# Minibinder mutations against a Pseudomonas viridiflava LysR family transcriptional regulator

Target sequence: MINHPQHKKYFAMRRLNLNHLHTFSLVIAHGSFSAAAERLHLTQPAVSLQVRQLEDQLNLRLIERVGKRLKPTSAGGALLQHISRTAAVVEDTLL

Starting binder sequence: MSEELRQLAENSYFAYFDPGMPEEYKKIVKAFGREGYSAEEIYDILLEYTGQVDLEEIEEYLAE

Predicted starting complex, target first:
């Protein structure tokens, strides 16, 4: 019996990577790529690549710089709310 | 563009946005300036990697 991934059912946002979503949330939460990289035990370029790949996949900018501060865009803020809901569901299931 | 500059351009994404390392972005801009790129050329190149750059900031760094 052959099973296929079901992720292709979704239109433009098929196959979102949960690791990239988590990485994005940590960059915003810590306000820094370097701080997120330390938390994830990744290099800064690896964290940067994961966030860029997420933005490319969504065709949306998720972060912006205002002055010298990193903050989410409007789309990034909305995505963070969805990430929080998804994490809570998974946490309830696994914990 | 040299391989070194291409790597710096790729690094500009986190350097531009990371407030904990404010001098890294400036170093990247200056490296391009040393290779003869104009502020407008640097703006166009780095915009592709960051999605957001400020020409006045680039001009300021090149003038230092």
């Amino acid at each position: 019996m052959i099973n296929h991934p079901q992720h292709k059912k979704y239109f433009a946002m098929r196959r979102l990577n949960l690791n990239h979503l988590h990485t994005f949330s940590l960059v915003i939460a810590h306000g820094s790529f370097s701080a997120a990289a330390e938390r994830l035990h990744l290099t800064q370029p690896a964290v940067s690549l994961q966030v860029r790949q997420l933005e490319d996949q969504l065709n949306l900018r998720l972060i912006e710089r205002v002055g010298k501060r990193l903050k989410p865009t409007s789309a990034g803020g909305a995505l963070l709310q969805h990430i929080s809901r998804t994490a809570a569901v998974v946490e309830d299931t696994l914990l | 563009m040299s391989e070194e500059l291409r790597q710096l351009a790729e690094n500009s994404y986190f350097a531009y946005f990371d407030p904990g390392m404010p001098e890294e972005y400036k170093k990247i801009v200056k490296a391009f300036g040393r290779e003869g790129y104009s502020a407008e050329e640097i703006y166009d190149i780095l915009l592709e990697y960051t999605g957001q750059v400020d020409l006045e900031e680039i001009e300021e760094y090149l003038a230092e």

All structures and binding effects described here were computed, not measured.

## 1. Candidate F17Y

With F17Y engineered into the reference (the best design so far, initially the starting binder), the target was predicted to find it an essentially unchanged partner. Like the binder's Phe17 in helix 1, tyrosine packed against target Phe33, Ile63, Glu64 and Arg65. Its hydroxyl added no hydrogen bond, and binder Gln52 lost its packing on target Glu64.

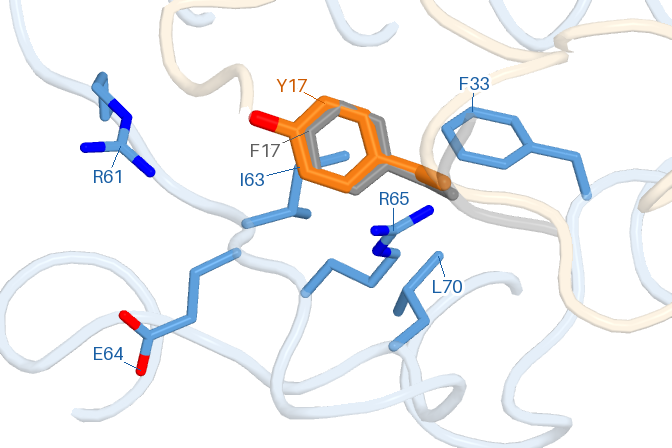
F17Y near target Phe33, Ile63, Glu64 and Arg65, with the old side chain gray, the new one orange and target residues blue. In every panel, a dashed line is a polar contact in that particular model; the description keeps to bonds found in a majority of the models.

## 2. Candidate Q52Y

The Q52Y variant's modelled affinity was lower than the reference's. Binder loop residue Gln52 had rested against target Glu64 and Arg65 and hydrogen-bonded to the Arg65 backbone. Tyrosine gave no reliable pose, perhaps because a rigid ring could not replace the flexible amide.

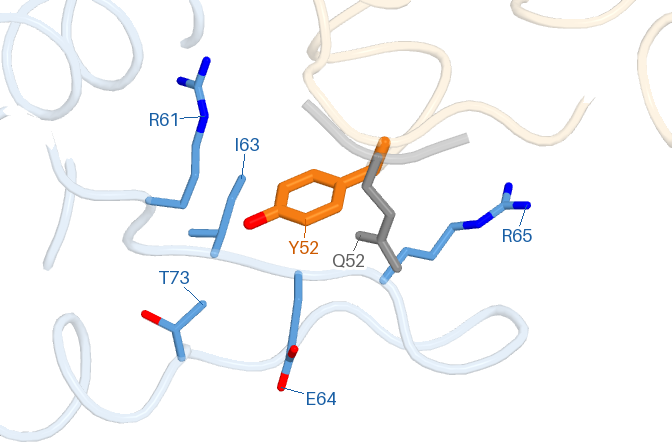
Q52Y near target Ile63, Glu64 and Arg65.

## 3. Candidate E48I

E48I was expected to leave binding about as it was. Glu48, in binder helix 3, only grazed target Arg52, and isoleucine made no lasting contact, suggesting that the charge contributed little.

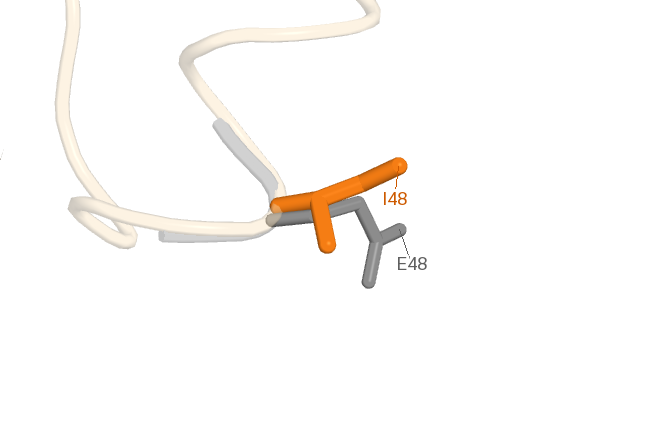
E48I, with no target residue close enough to draw.

## 4. Candidate E10R

Introduced into the reference, E10R produced no appreciable change in predicted binding. Glu10, in binder helix 1, just brushed target Arg52, while arginine had no persistent contact. The site was probably too peripheral for charge reversal to matter.

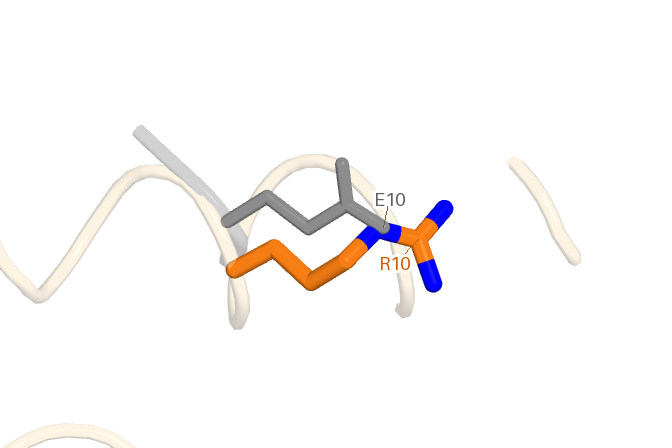
E10R, with no target residue within drawing range.

## 5. Candidate D18Y

Versus the reference, D18Y was predicted to be the weaker binder. Binder loop residue Asp18 had packed on target Phe33 and hydrogen-bonded to Ser32 and to the side chain and backbone of Ser34. Tyrosine left the pose uncertain, plausibly because it could not reproduce a compact carboxylate's network.

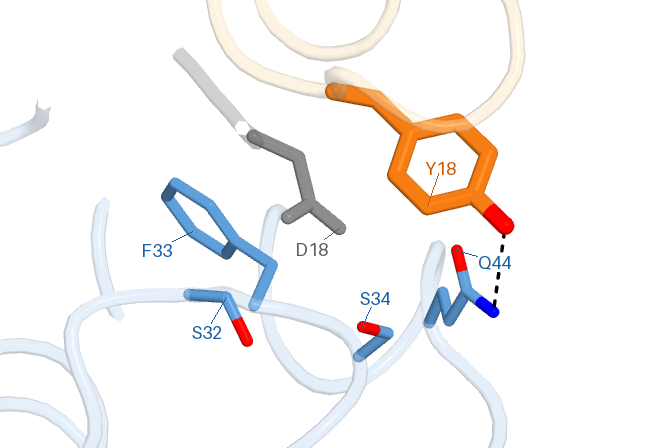
D18Y near target Ser32, Phe33, Ser34 and Gln44.

## 6. Candidate E57Q

With E57Q in the binder, the target was expected to find it a looser partner. Glu57, in binder helix 4, had formed salt bridges with target Arg65 and Lys68. Glutamine, similar in size but neutral, yielded no dependable pose, pointing to a need for the charge.

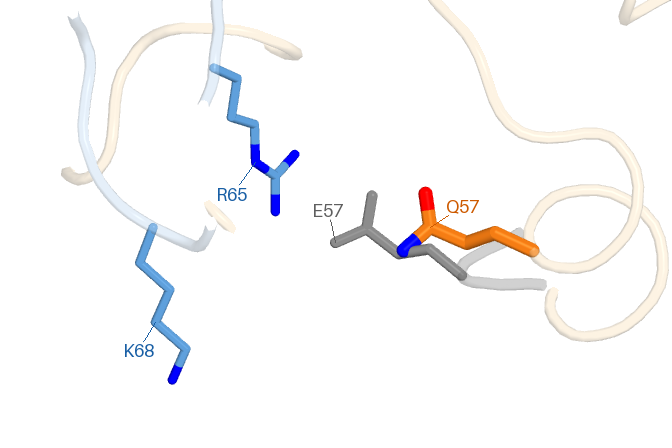
E57Q near target Arg65 and Lys68.

## 7. Candidate E48Q

The E48Q variant's computed affinity roughly matched the reference's. Glutamine skimmed target Arg52 as the binder's Glu48 had, again suggesting a dispensable charge. Binder Gln52 stopped packing on target Glu64 at no evident cost.

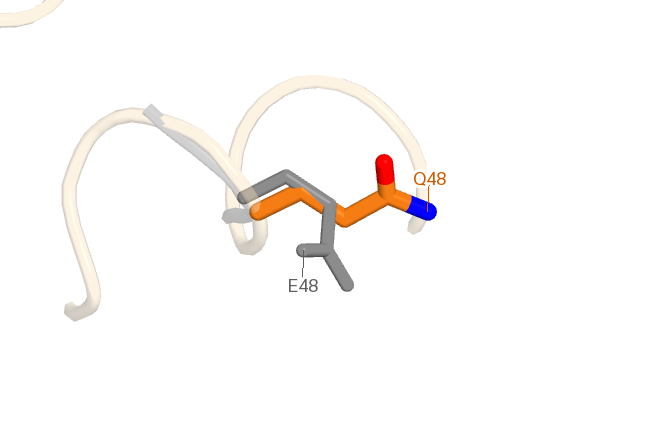
E48Q, with no target residue near enough to show.

## 8. Candidate F14G

F14G was expected to improve binding greatly, and it became the reference. Phe14, in binder helix 1, had packed against target Phe33, Gln44, Pro45 and Ser48. Glycine gave that up and made a backbone hydrogen bond to Gln44.

Binder Asp18 gained hydrogen bonds to target Gln44 and the Phe33 backbone but lost the one to Ser32. Binder Pro19 now packed on target Ser32, while binder Gln52 came off target Glu64. Despite its contacts, the bulky ring may have kept the neighboring loop from seating well.

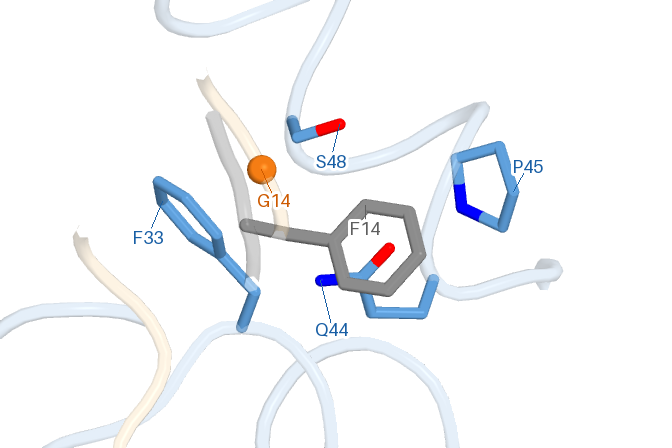
F14G near target Phe33, Gln44, Pro45 and Ser48.

## 9. Candidate M21K

Introduced into the new reference, M21K produced a large loss in predicted binding. Binder loop residue Met21 had lain against target Gln44, whereas lysine gave no trustworthy pose. A positive charge may have been poorly tolerated where a nonpolar side chain had packed.

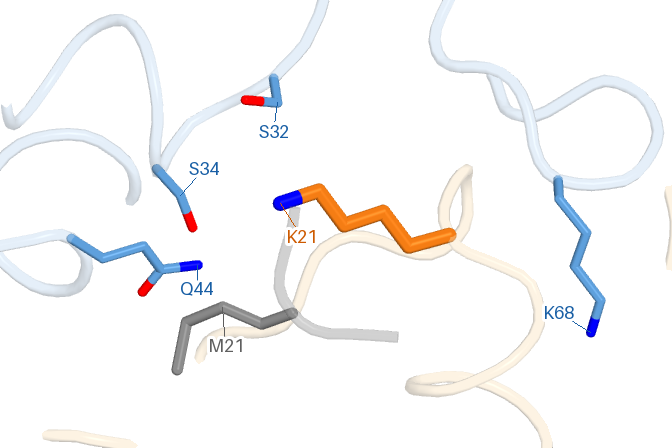
M21K laid onto the earlier design's pose, near target Ser32, Ser34, Gln44 and Lys68.

## 10. Candidate F17L

Versus the reference, F17L was modelled as a far weaker binder. Leucine still touched target Phe33, Ile63, Glu64 and Arg65, but other contacts shifted. Binder Glu57 and Tyr61 lost their salt bridge and hydrogen bond, respectively, to target Lys68, and binder Gln52 stopped packing on target Arg65.

New hydrogen bonds from binder Asp18 to target Ser32 and binder Gln52 to the target's Ile63 backbone evidently did not compensate. The flat phenyl ring may have helped align the wider interface.

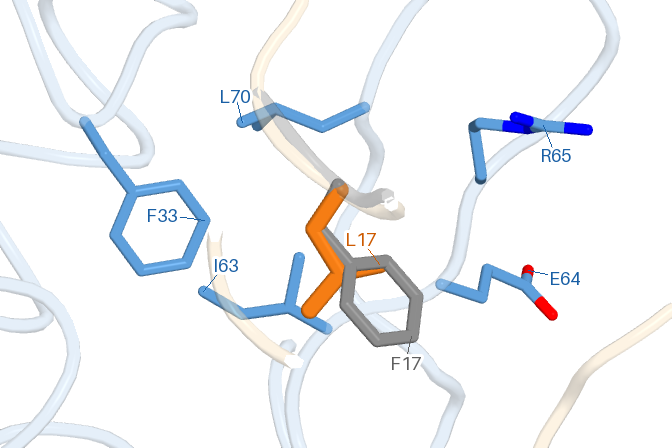
F17L near target Phe33, Ile63, Glu64 and Arg65.

## 11. Candidate F17Y

With F17Y added to the binder now carrying Gly14, the target was predicted to find it a looser partner. Tyrosine kept phenylalanine's four target neighbors, so the contacts did not explain the decline. The mutation had been neutral earlier, suggesting that tolerance for the hydroxyl depended on the rest of the binder.

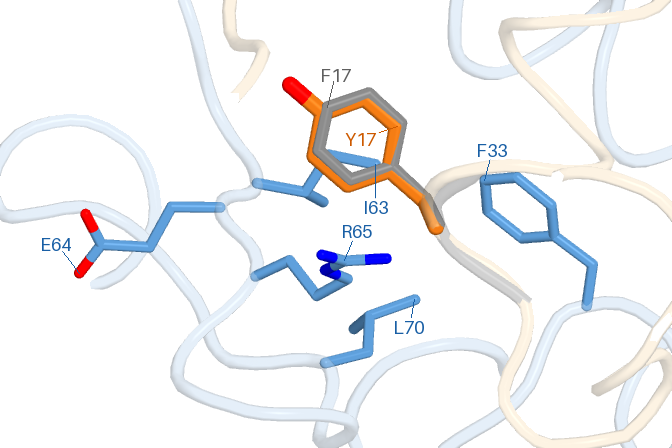
F17Y near target Phe33, Ile63, Glu64, Arg65 and Leu70.

## 12. Candidate F17I

The F17I variant's predicted affinity was much lower than the reference's. No credible pose emerged to replace the binder's Phe17 packing on target Phe33 and the Ile63 to Arg65 strand. As with leucine, hydrophobicity alone appeared insufficient.

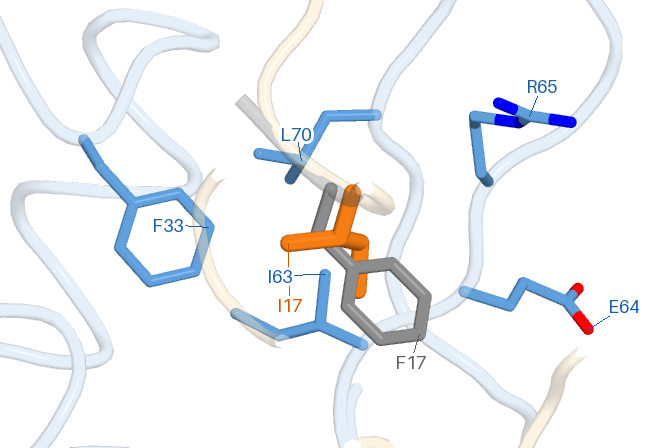
F17I near target Phe33, Ile63, Glu64 and Arg65.

## 13. Candidate F17W

F17W was expected to weaken binding sharply. Tryptophan kept an aromatic side chain at binder position 17 but produced no settled pose. Its double ring was probably too large for the space beside target Phe33 and Ile63.

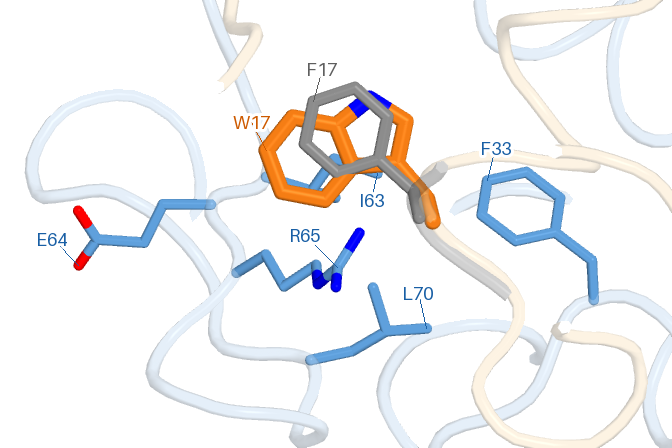
F17W near target Phe33, Ile63, Arg65 and Leu70.

## 14. Candidate P22E

Introduced into the reference, P22E produced a gain in predicted binding and was carried forward. Pro22, in binder helix 2, had made no stable target contact. Glutamate formed a salt bridge with target Lys68, likely the main benefit, and binder Asp18 regained its hydrogen bond to target Ser32.

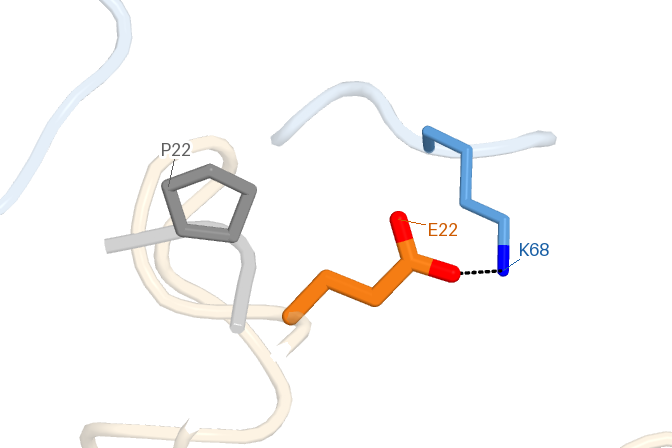
P22E near target Lys68.

## 15. Candidate G20E

Versus the F14G/P22E reference, G20E was predicted to be the stronger binder, and it took over as reference. Binder loop residue Gly20 had no consistent target contact, while glutamate hydrogen-bonded to target Ser32 and packed on Ser34. These additions apparently outweighed binder Asp18 losing its bonds to target Ser32 and the Phe33 backbone.

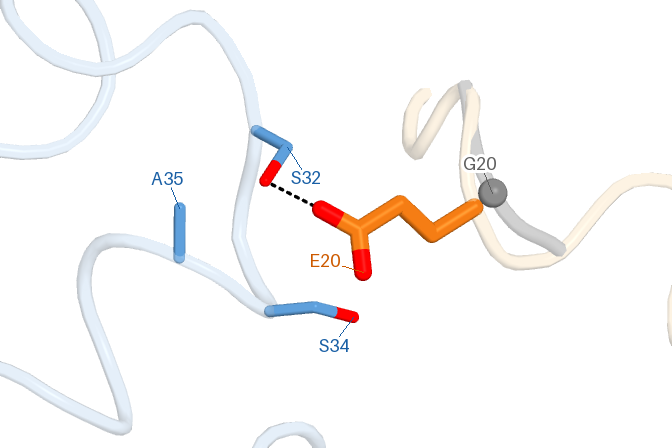
G20E near target Ser32, Ser34 and Ala35.

## 16. Candidate D54N

With D54N in the binder, the target was expected to find it much the same partner, and Asp54 stayed. Both residues at this binder loop position made only glancing contact with target Arg65, so the charge probably did little.

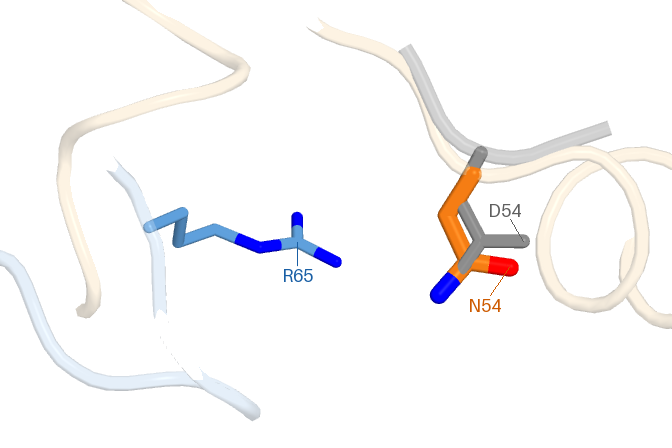
D54N near target Arg65.

## 17. Candidate E22P

The E22P variant's computed affinity was lower than the reference's. Restoring proline removed the binder's Glu22 salt bridge to target Lys68, and binder Glu57 lost its bridge to that lysine too. This supported the value of Glu22 even with Glu20 present.

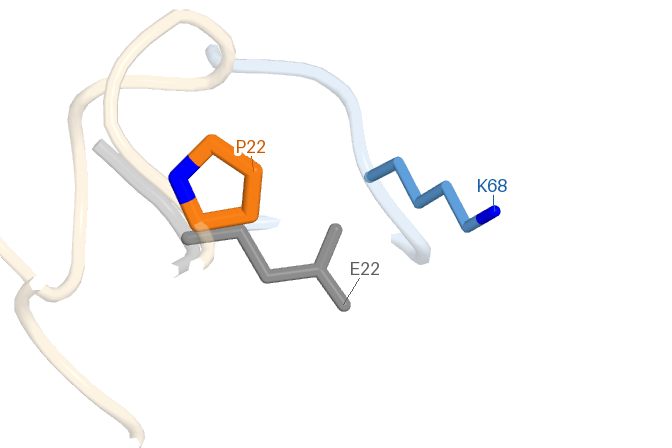
E22P near target Lys68.

## 18. Candidate E57D

E57D was expected to weaken binding. The binder's Glu57 had bridged target Arg65 and Lys68, but the shorter aspartate reached only Arg65. Together with E57Q, this suggested that both charge and length mattered.

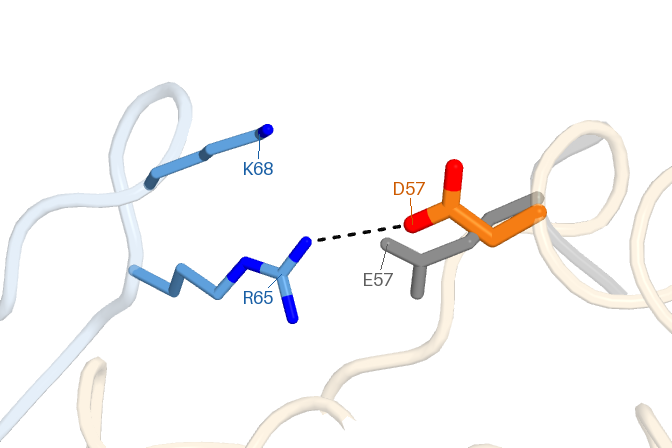
E57D near target Arg65 and Lys68.

## 19. Candidate Q52Y

Introduced into the current reference, Q52Y produced a steep loss in modelled binding. The binder's Gln52 had packed on target Arg65 and hydrogen-bonded to its backbone, whereas tyrosine held no regular target contact. Losing that strand anchor was the likely cause in both backgrounds.

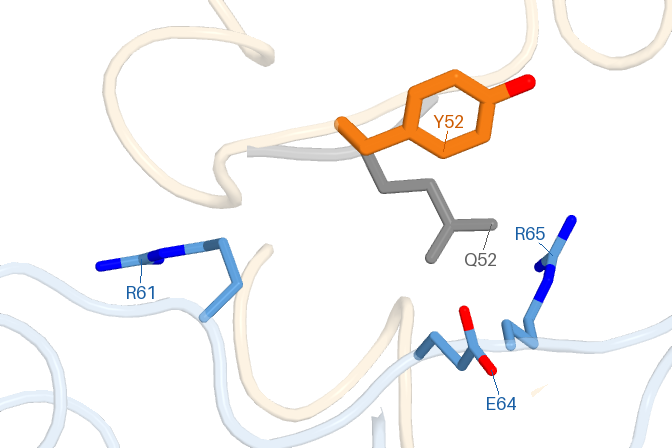
Q52Y near target Arg61, Glu64 and Arg65.

## Final design and target preferences

The best design was F14G/G20E/P22E, with a confidently modelled interface and far better predicted binding than the starting binder.

Final binder sequence: MSEELRQLAENSYGAYFDPEMEEEYKKIVKAFGREGYSAEEIYDILLEYTGQVDLEEIEEYLAE

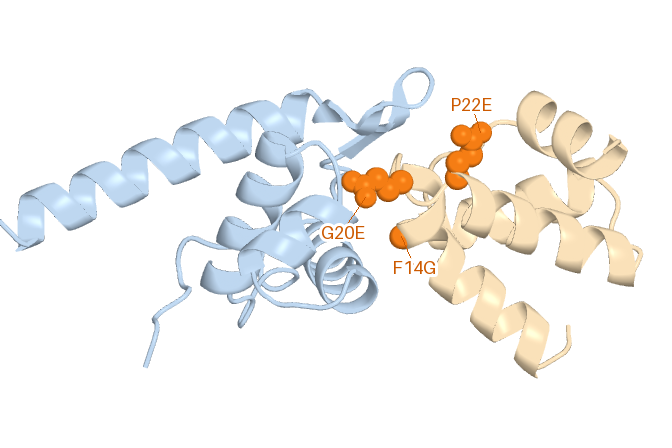
The final complex, with the target pale blue, the binder pale orange and side chains differing from the start as orange spheres.

The predictions favored phenylalanine at binder position 17, against target Phe33 and the Ile63 to Arg65 strand, and glycine at 14, beside target Gln44. In the binder's following loop, they favored Asp18 and Glu20 for hydrogen bonds to target Ser32, Ser34 and Gln44, with Met21 packed on Gln44. Target Arg65 and Lys68 were best served by binder glutamates at 22 and 57, and by binder Gln52 bonding to the Arg65 backbone.

Binder Tyr13, Tyr16, Pro19 and Tyr49 also contacted the target but were never varied, while binder positions 10, 48 and 54 tolerated the mutations tried. The predictions argued against phenylalanine at binder position 14, aliphatic or larger aromatic residues at 17, tyrosine at 18 or 52, lysine at 21, proline at 22, and a neutral or shorter side chain at 57.